Design review of a minibinder against a bacterial HEPN domain protein

The starting design is a helical minibinder of 81 residues that sits against a bacterial HEPN domain-containing protein, meeting a largely helical surface with its second and fifth helices.

Target sequence: MTKDEHIRYWLQGAGHDLKAAESLFESKKYDWCLFIAHLVLEKAIKAIFALKHDKVPPKTHNLVKLAEQSLIELTDERQIFFDEVNDFNLEVRYPDFKHDFYNSCTKDFTEMYFNKIKENYQWLKSLIESGK

Starting binder sequence: QSLEKMREVFEDPELMREIREEVKEAGEATVEEFERERERAMNAGSADEALQIIGDLTDRLENKGAKAAAALLYSLARNAQ

Backbone model:
């Protein structure tokens, strides 16, 4: 797989997850929406990793670590946001945490985080386009 | 390894219960189809075969009005690879 094919692979995956998250939001499945939405950012960062390196991205789900390994400069505000989004990972569905997370995912909470995820996704995509 | 990860997703009883409840909105015959195709995916010989089975299932779920279940199930299967 060429570098360009790796970049497209990750971006296409991000696009599929974005559509899934949008459908989940419309269906009022807010915890599932954020749960899938964080993968959009993970895959966009992995596309930048593929742009910057000739190797397989790390398997970590930590967005801040992935960004660092992808040579992405994060403002303090984006680093805090990526740390918050890390909590939306599948593994936060442990029984006790899952119940609390579900109850925290009101429409307003979910919409705020989902909109910020989409803004950061567009920003990450712009980094790929400018790295031509 | 991807096939094993995909099986772990489909064997998670709490996750599958939540998806099953969403599928139930499309009817009990659709729940039976979901369970049958889930079993087929778990017994697939490769991750590509399992993903194809789930992809076909989620297309049918979406057409039957179980859009949330379809979106979640397909995304989970893709991300298990």
């Amino acid at each position: 797989m060429t570098k360009d094919e790796h970049i497209r692979y990750w971006l296409q995956g991000a696009g599929h997850d974005l559509k899934a998250a949008e459908s989940l939001f419309e269906s009022k499945k807010y915890d599932w929406c954020l749960f899938i939405a964080h993968l959009v950012l993970e895959k966009a960062i992995k596309a930048i990793f593929a742009l910057k390196h000739d190797k397989v991205p790390p398997k970590t789900h930590n967005l801040v670590k992935l960004a660092e390994q992808s040579l992405i400069e994060l403002t303090d505000e984006r680093q805090i946001f990526f740390d918050e989004v890390n909590d939306f990972n599948l593994e936060v569905r442990y029984p006790d945490f899952k119940h609390d997370f579900y109850n925290s995912c009101t429409k307003d909470f979910t919409e705020m985080y989902f909109n910020k995820i989409k803004e950061n996704y567009q920003w990450l995509k712009s980094l790929i386009e400018s790295g031509k | 390894q991807s096939l094993e990860k995909m099986r772990e997703v489909f064997e998670d009883p709490e996750l599958m219960r939540e998806i099953r409840e969403e599928v139930k909105e499309a009817g009990e015959a659709t729940v039976e189809e979901f369970e049958r195709e889930r079993e087929r995916a778990m017994n697939a010989g490769s991750a590509d075969e399992a993903l194809q089975i789930i992809g076909d299932l989620t297309d049918r779920l979406e057409n039957k009005g179980a859009k949330a279940a379809a979106a979640l199930l397909y995304s989970l299967a893709r991300n298990a690879q």

On the binder's second helix, Leu15 and Glu18 lie against target Trp32, while Glu18 and Glu22 form salt bridges with target Lys98 and Lys29, respectively. On its fifth helix, Ala71 rests on target Ala20 and Leu24, and Leu72 on Trp32 and Ile36. Further along, binder Ser75 and Asn79 hydrogen-bond to target Asp17. All structures and binding outcomes here are computational estimates, and none has been measured. Each variant is built on, and compared with, the best design so far, called the baseline.

Variant 1. Proline goes in place of binder Lys67, a fifth-helix residue that only grazes target Ser23. The variant is predicted to be a poorer binder than the baseline. It has no reliable placement on the target. Proline lacks a backbone amide hydrogen and may disturb the helix, though losing the lysine itself could also matter.

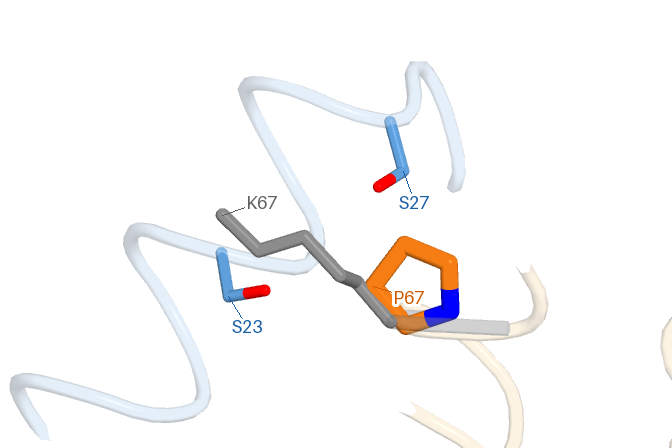
Proline in place of Lys67 near target Ser23 and Ser27, with the old side chain gray, the new one orange and target residues blue. Here and below, any dashes link polar atoms that lie close in one sampled model; some don't hold up in repeat predictions, and the text doesn't count them.

Variant 2. Glutamine goes in place of binder Ser75 and phenylalanine in place of Asn79. Both original residues hydrogen-bond to target Asp17; the serine also touches Ile36, and the asparagine bonds to Lys43 and lies against Leu39. With these changes, predicted binding is far weaker. No convincing complex emerges. Larger side chains may crowd this polar patch, but the two changes cannot be judged separately.

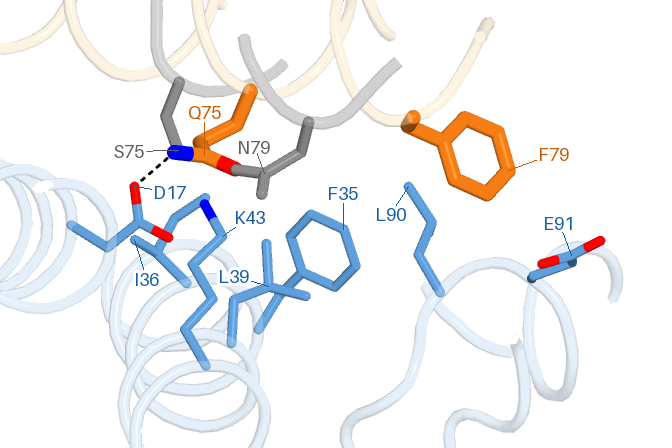
Glutamine in place of Ser75 and phenylalanine in place of Asn79, with target Asp17, Ile36, Leu39 and Lys43.

Variant 3. Isoleucine goes in place of binder Leu15, which lies against target Trp32, and arginine in place of Lys67, which brushes Ser23. The model says the pair weakens the interface. The binder's position becomes uncertain, leaving no contacts to explain the loss. Isoleucine branches closer to the backbone and might fit the tryptophan less well, but either change could be responsible.

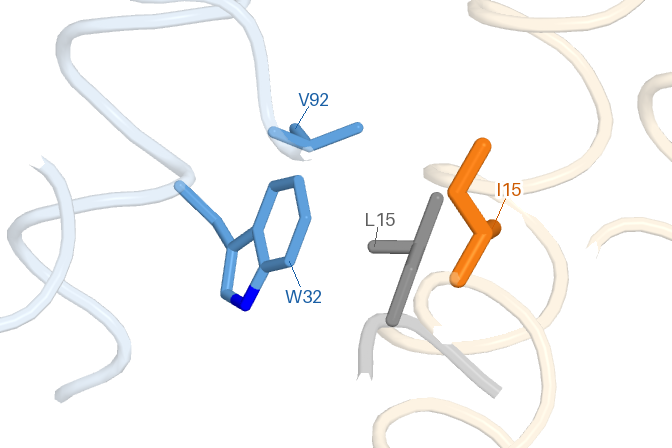
Isoleucine in place of Leu15, beside target Trp32 and Val92.

Variant 4. Valine goes in place of binder Ser75, which touches target Asp17 and Ile36, and lysine in place of Arg78, which just reaches Gly13 and His16. The result is a compromised binder in the prediction. Its placement is again unreliable. Valine may be too wide for the serine's space, although a contribution from the lysine cannot be excluded.

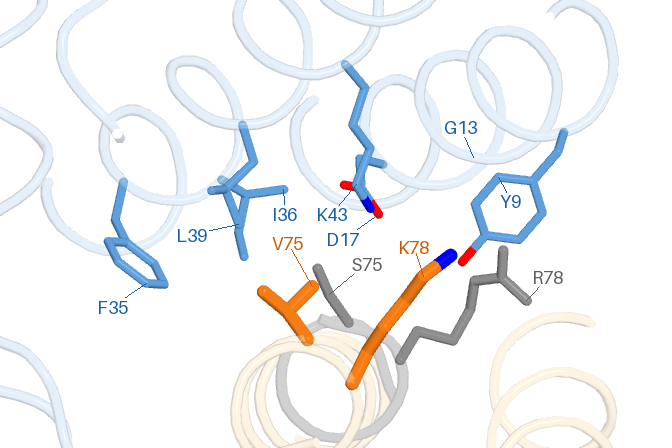
Valine in place of Ser75 and lysine in place of Arg78, with target residues including Gly13, Asp17 and Ile36.

Variant 5. Alanine goes in place of binder Ser75, the partner of target Asp17 and Ile36, and phenylalanine in place of Leu76, which skims Phe35. This binder is predicted to be stronger and becomes the baseline, with both changes carried forward. Ala75 gives up the hydrogen bond and sits lightly by target Asp17, Ala20 and Ile36, while Phe76 settles against Trp32, Phe35 and Ile36. Binder Glu18 also gains a salt bridge to target Lys29 and moves clear of the like-charged Asp31. Fuller coverage of the hydrophobic patch is a plausible reason, and alanine suits a helix, but neither change is tested alone.

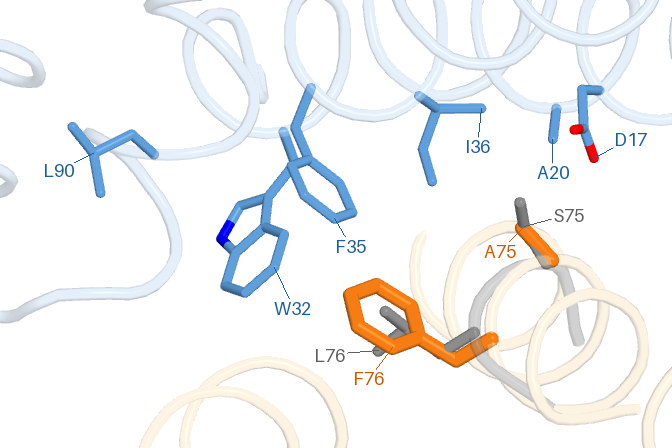
Alanine in place of Ser75 and phenylalanine in place of Leu76, with target Asp17, Ala20, Trp32, Phe35 and Ile36.

Variant 6. Histidine goes in place of binder Ala68, which rests against target Lys29, and asparagine in place of Arg78, now in faint contact with His16. The model has the interface weakening greatly. It finds no dependable binding arrangement. A ring may be too bulky at position 68, and asparagine is a poorer helix former than arginine, so both are suspects.

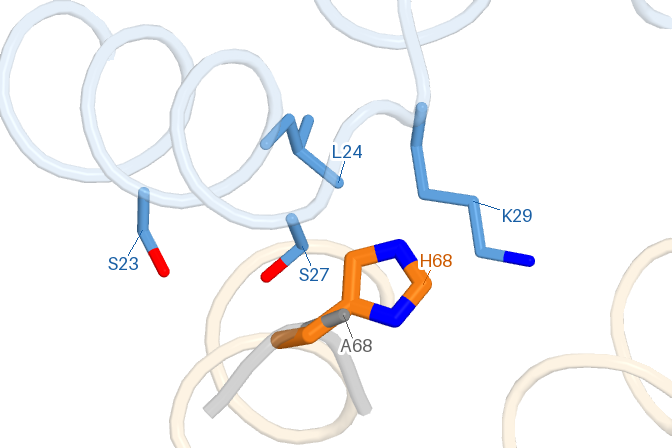
Histidine in place of Ala68, near target Ser23, Leu24, Ser27 and Lys29.

Variant 7. The only change is threonine in place of binder Ala68, next to target Lys29. The variant is expected to bind less well than the baseline. Threonine keeps the Lys29 contact, so the contacts do not explain the drop. Its branched side chain may be less comfortable than alanine in this helix.

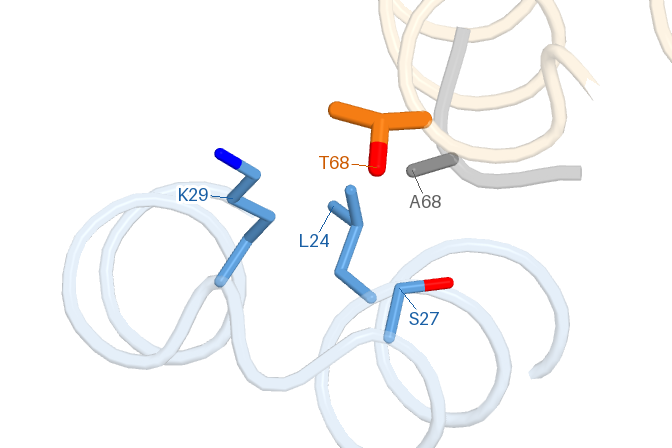
Threonine in place of Ala68, with target Leu24, Ser27 and Lys29.

Variant 8. On the binder's second helix, phenylalanine goes in place of Leu15, which touches target Trp32, and glutamine in place of Glu22, which pairs with Lys29. Modelled binding is weaker for this pair. Phe15 hardly reaches the tryptophan despite its size, and the neutral Gln22 stays against the lysine without a salt bridge. Either loss could account for the result.

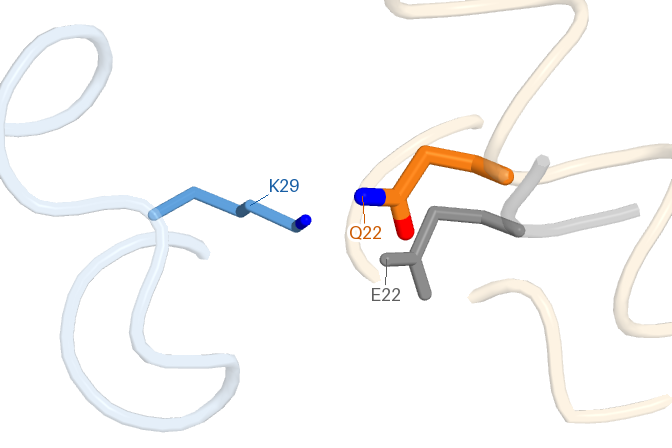
Glutamine in place of Glu22, beside target Lys29.

Variant 9. Methionine goes in place of binder Ala71, which nestles against target Ala20 and Leu24, and lysine in place of Arg78, at the fringe of His16. The model indicates a much weaker interface. The binder cannot be placed with any certainty. A long side chain where a methyl group already meets the target could push the helices apart, though the lysine may share the blame.

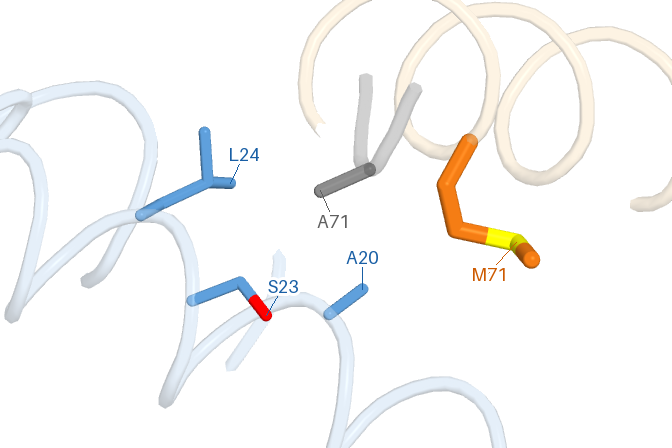
Methionine in place of Ala71 near target Ala20, Ser23 and Leu24, with the variant laid onto the earlier design's pose.

Variant 10. Tyrosine goes in place of binder Phe76, whose ring contacts target Trp32, Phe35 and Ile36. The prediction is a severely compromised binder. No trustworthy pose remains. The only addition is a hydroxyl, which probably lacks room or a hydrogen-bond partner in these nonpolar surroundings.

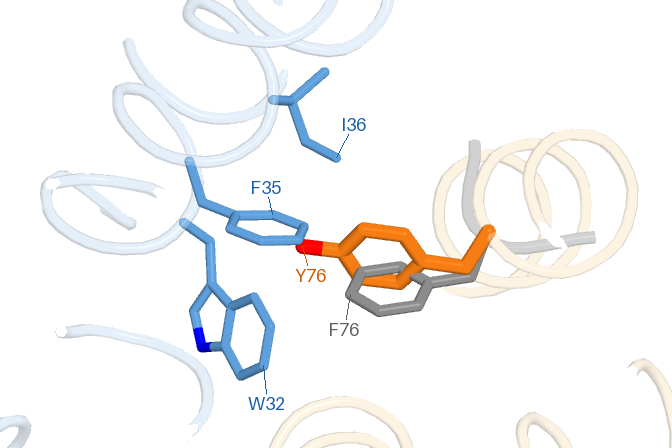
Tyrosine in place of Phe76 near target Trp32, Phe35 and Ile36, with the variant laid onto the earlier design's pose.

Variant 11. Leucine goes in place of binder Met6, a first-helix residue with no consistent target contact. The leucine version is predicted to bind more strongly and is carried forward as the baseline. Leu6 also stays off the target, so direct contacts offer no explanation. It may improve packing within the binder.

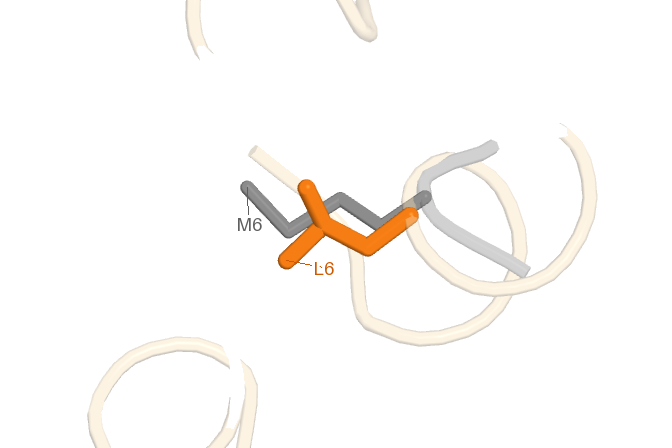
Leucine in place of Met6, with no target residue close enough to be drawn.

Variant 12. Valine goes in place of binder Ala68, beside target Lys29, and tyrosine in place of Ala75, which now lies against Ile36. According to the model, the interface suffers heavily. The binder has no well-defined position. Both changes add bulk where alanine sits close to the target, so crowding at either site is plausible.

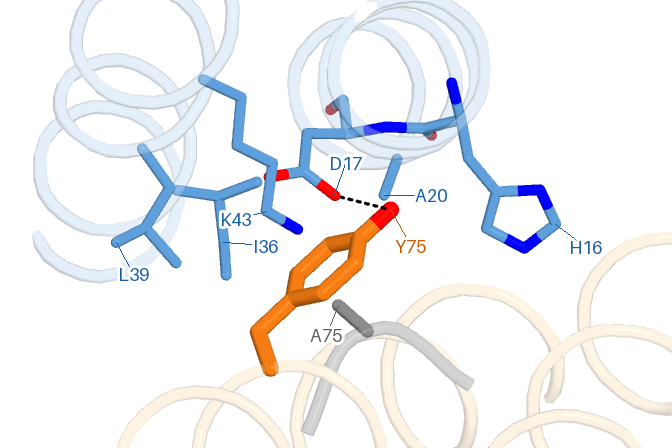
Tyrosine in place of Ala75, with target residues including Asp17, Ala20, Ile36 and Leu39.

Variant 13. Glutamine goes in place of binder Arg78, currently against target His16, and leucine in place of Asn79, which hydrogen-bonds to Asp17 and Lys43. The variant is computed to be a greatly improved binder, and both changes enter the baseline. The pose shifts: Gln78 lies along target Phe35, Ile36 and Leu39, and Leu79 fits among Trp32, Phe35, Leu90 and Tyr94. Binder Tyr74 gains a hydrogen bond to target Asp17 and contact with Ala20, and Leu72 reaches Lys29. In exchange, binder Glu18 loses its packing against Trp32, Ala71 leaves Ala20, and Phe76 leaves Phe35. The likely gain is burial of more hydrophobic surface while Asp17 keeps a polar partner, with the credit belonging to the pair.

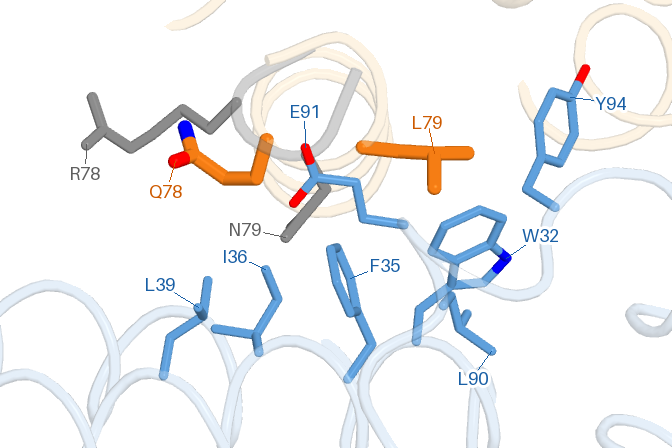
Leucine in place of Asn79 and glutamine in place of Arg78 among target Trp32, Phe35, Ile36, Leu39, Leu90 and Tyr94, with the old binder laid onto the new pose.

Variant 14. Glycine goes in place of binder Glu11, which has no lasting target contact, and valine in place of Ala68, now just within reach of target Ser27. Expected binding falls far below the baseline. Val68 meets Ser27 more fully, Gly11 stays off the target, and binder Gln78 loses contact with target Phe35. These small differences hardly explain so large a drop. Glycine may loosen the first helix, and valine may strain the fifth, as suspected for threonine at the same position.

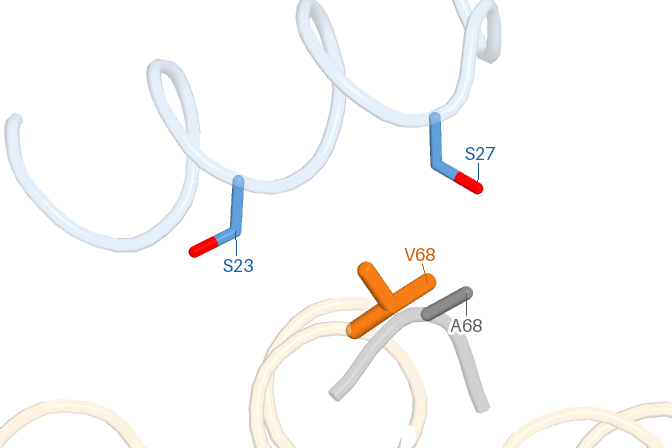
Valine in place of Ala68, beside target Ser23 and Ser27.

Variant 15. Phenylalanine goes in place of binder Tyr74, which lies against target His16, Ala20 and Ile36 and hydrogen-bonds to Asp17. The model says this sharply weakens the interface. The binder adopts a different pose, with Phe74 over by target Leu24, Ser27, Lys29 and Trp32. Since only the hydroxyl is removed, its bond to Asp17 probably helps hold the helix in register.

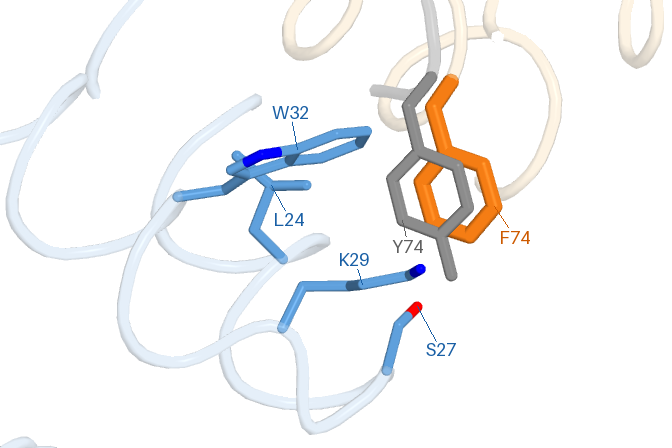
Phenylalanine in place of Tyr74 near target Leu24, Ser27, Lys29 and Trp32, with the old binder laid onto the new pose.

Variant 16. Asparagine goes in place of binder Ala75, now against target Trp32 and Ile36, and glutamate in place of Leu79, which sits among Trp32, Phe35, Leu90 and Tyr94. The variant is predicted to be a much poorer binder. In its altered pose, Asn75 hydrogen-bonds to target Asp17 and Lys43 and touches Leu39, while Glu79 hydrogen-bonds to His61 and forms a salt bridge with Arg93. These polar links apparently do not repay the hydrophobic packing that the pair gives up.

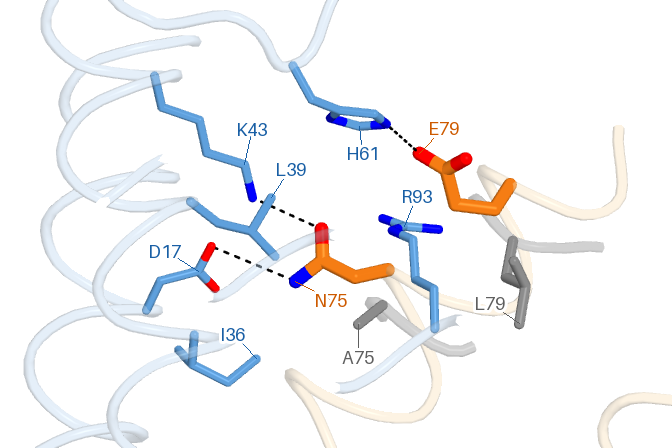
Glutamate in place of Leu79 and asparagine in place of Ala75 with target Asp17, Lys43, His61 and Arg93, the old binder laid onto the new pose.

The best design overall is variant 13, which differs from the start at Leu6, Ala75, Phe76, Gln78 and Leu79. It is predicted to bind far better than the starting design, and its interface is modelled with confidence.

Final binder sequence: QSLEKLREVFEDPELMREIREEVKEAGEATVEEFERERERAMNAGSADEALQIIGDLTDRLENKGAKAAAALLYAFAQLAQ

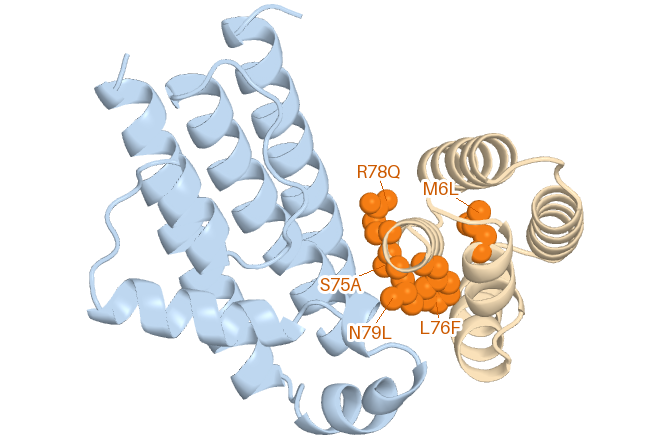
The whole final complex, with the target pale blue, the binder pale orange and the side chains that differ from the start as orange spheres.

Against this target, the predictions favor hydrophobic coverage of the patch around Trp32, Phe35 and Ile36, extending to Leu90 and Tyr94. The binder supplies it with leucines at 15, 72 and 79, phenylalanine at 76 and the neutral Gln78 alongside. They also favor specific polar partners at the edges: binder Tyr74 for target Asp17, and Glu18 and Glu22 for Lys29. Binder Glu8, Val9 and Asp12 meet target Tyr94 in the final model, though none is varied here.

Alanine looks the safest choice at binder positions 68, 71 and 75, although the evidence at 71 and 75 comes from paired changes. The predictions argue against bulk or branching at those sites, proline at 67, adding a hydroxyl at 76, removing the one at 74, and trading the packing at 75 and 79 for polar bonds.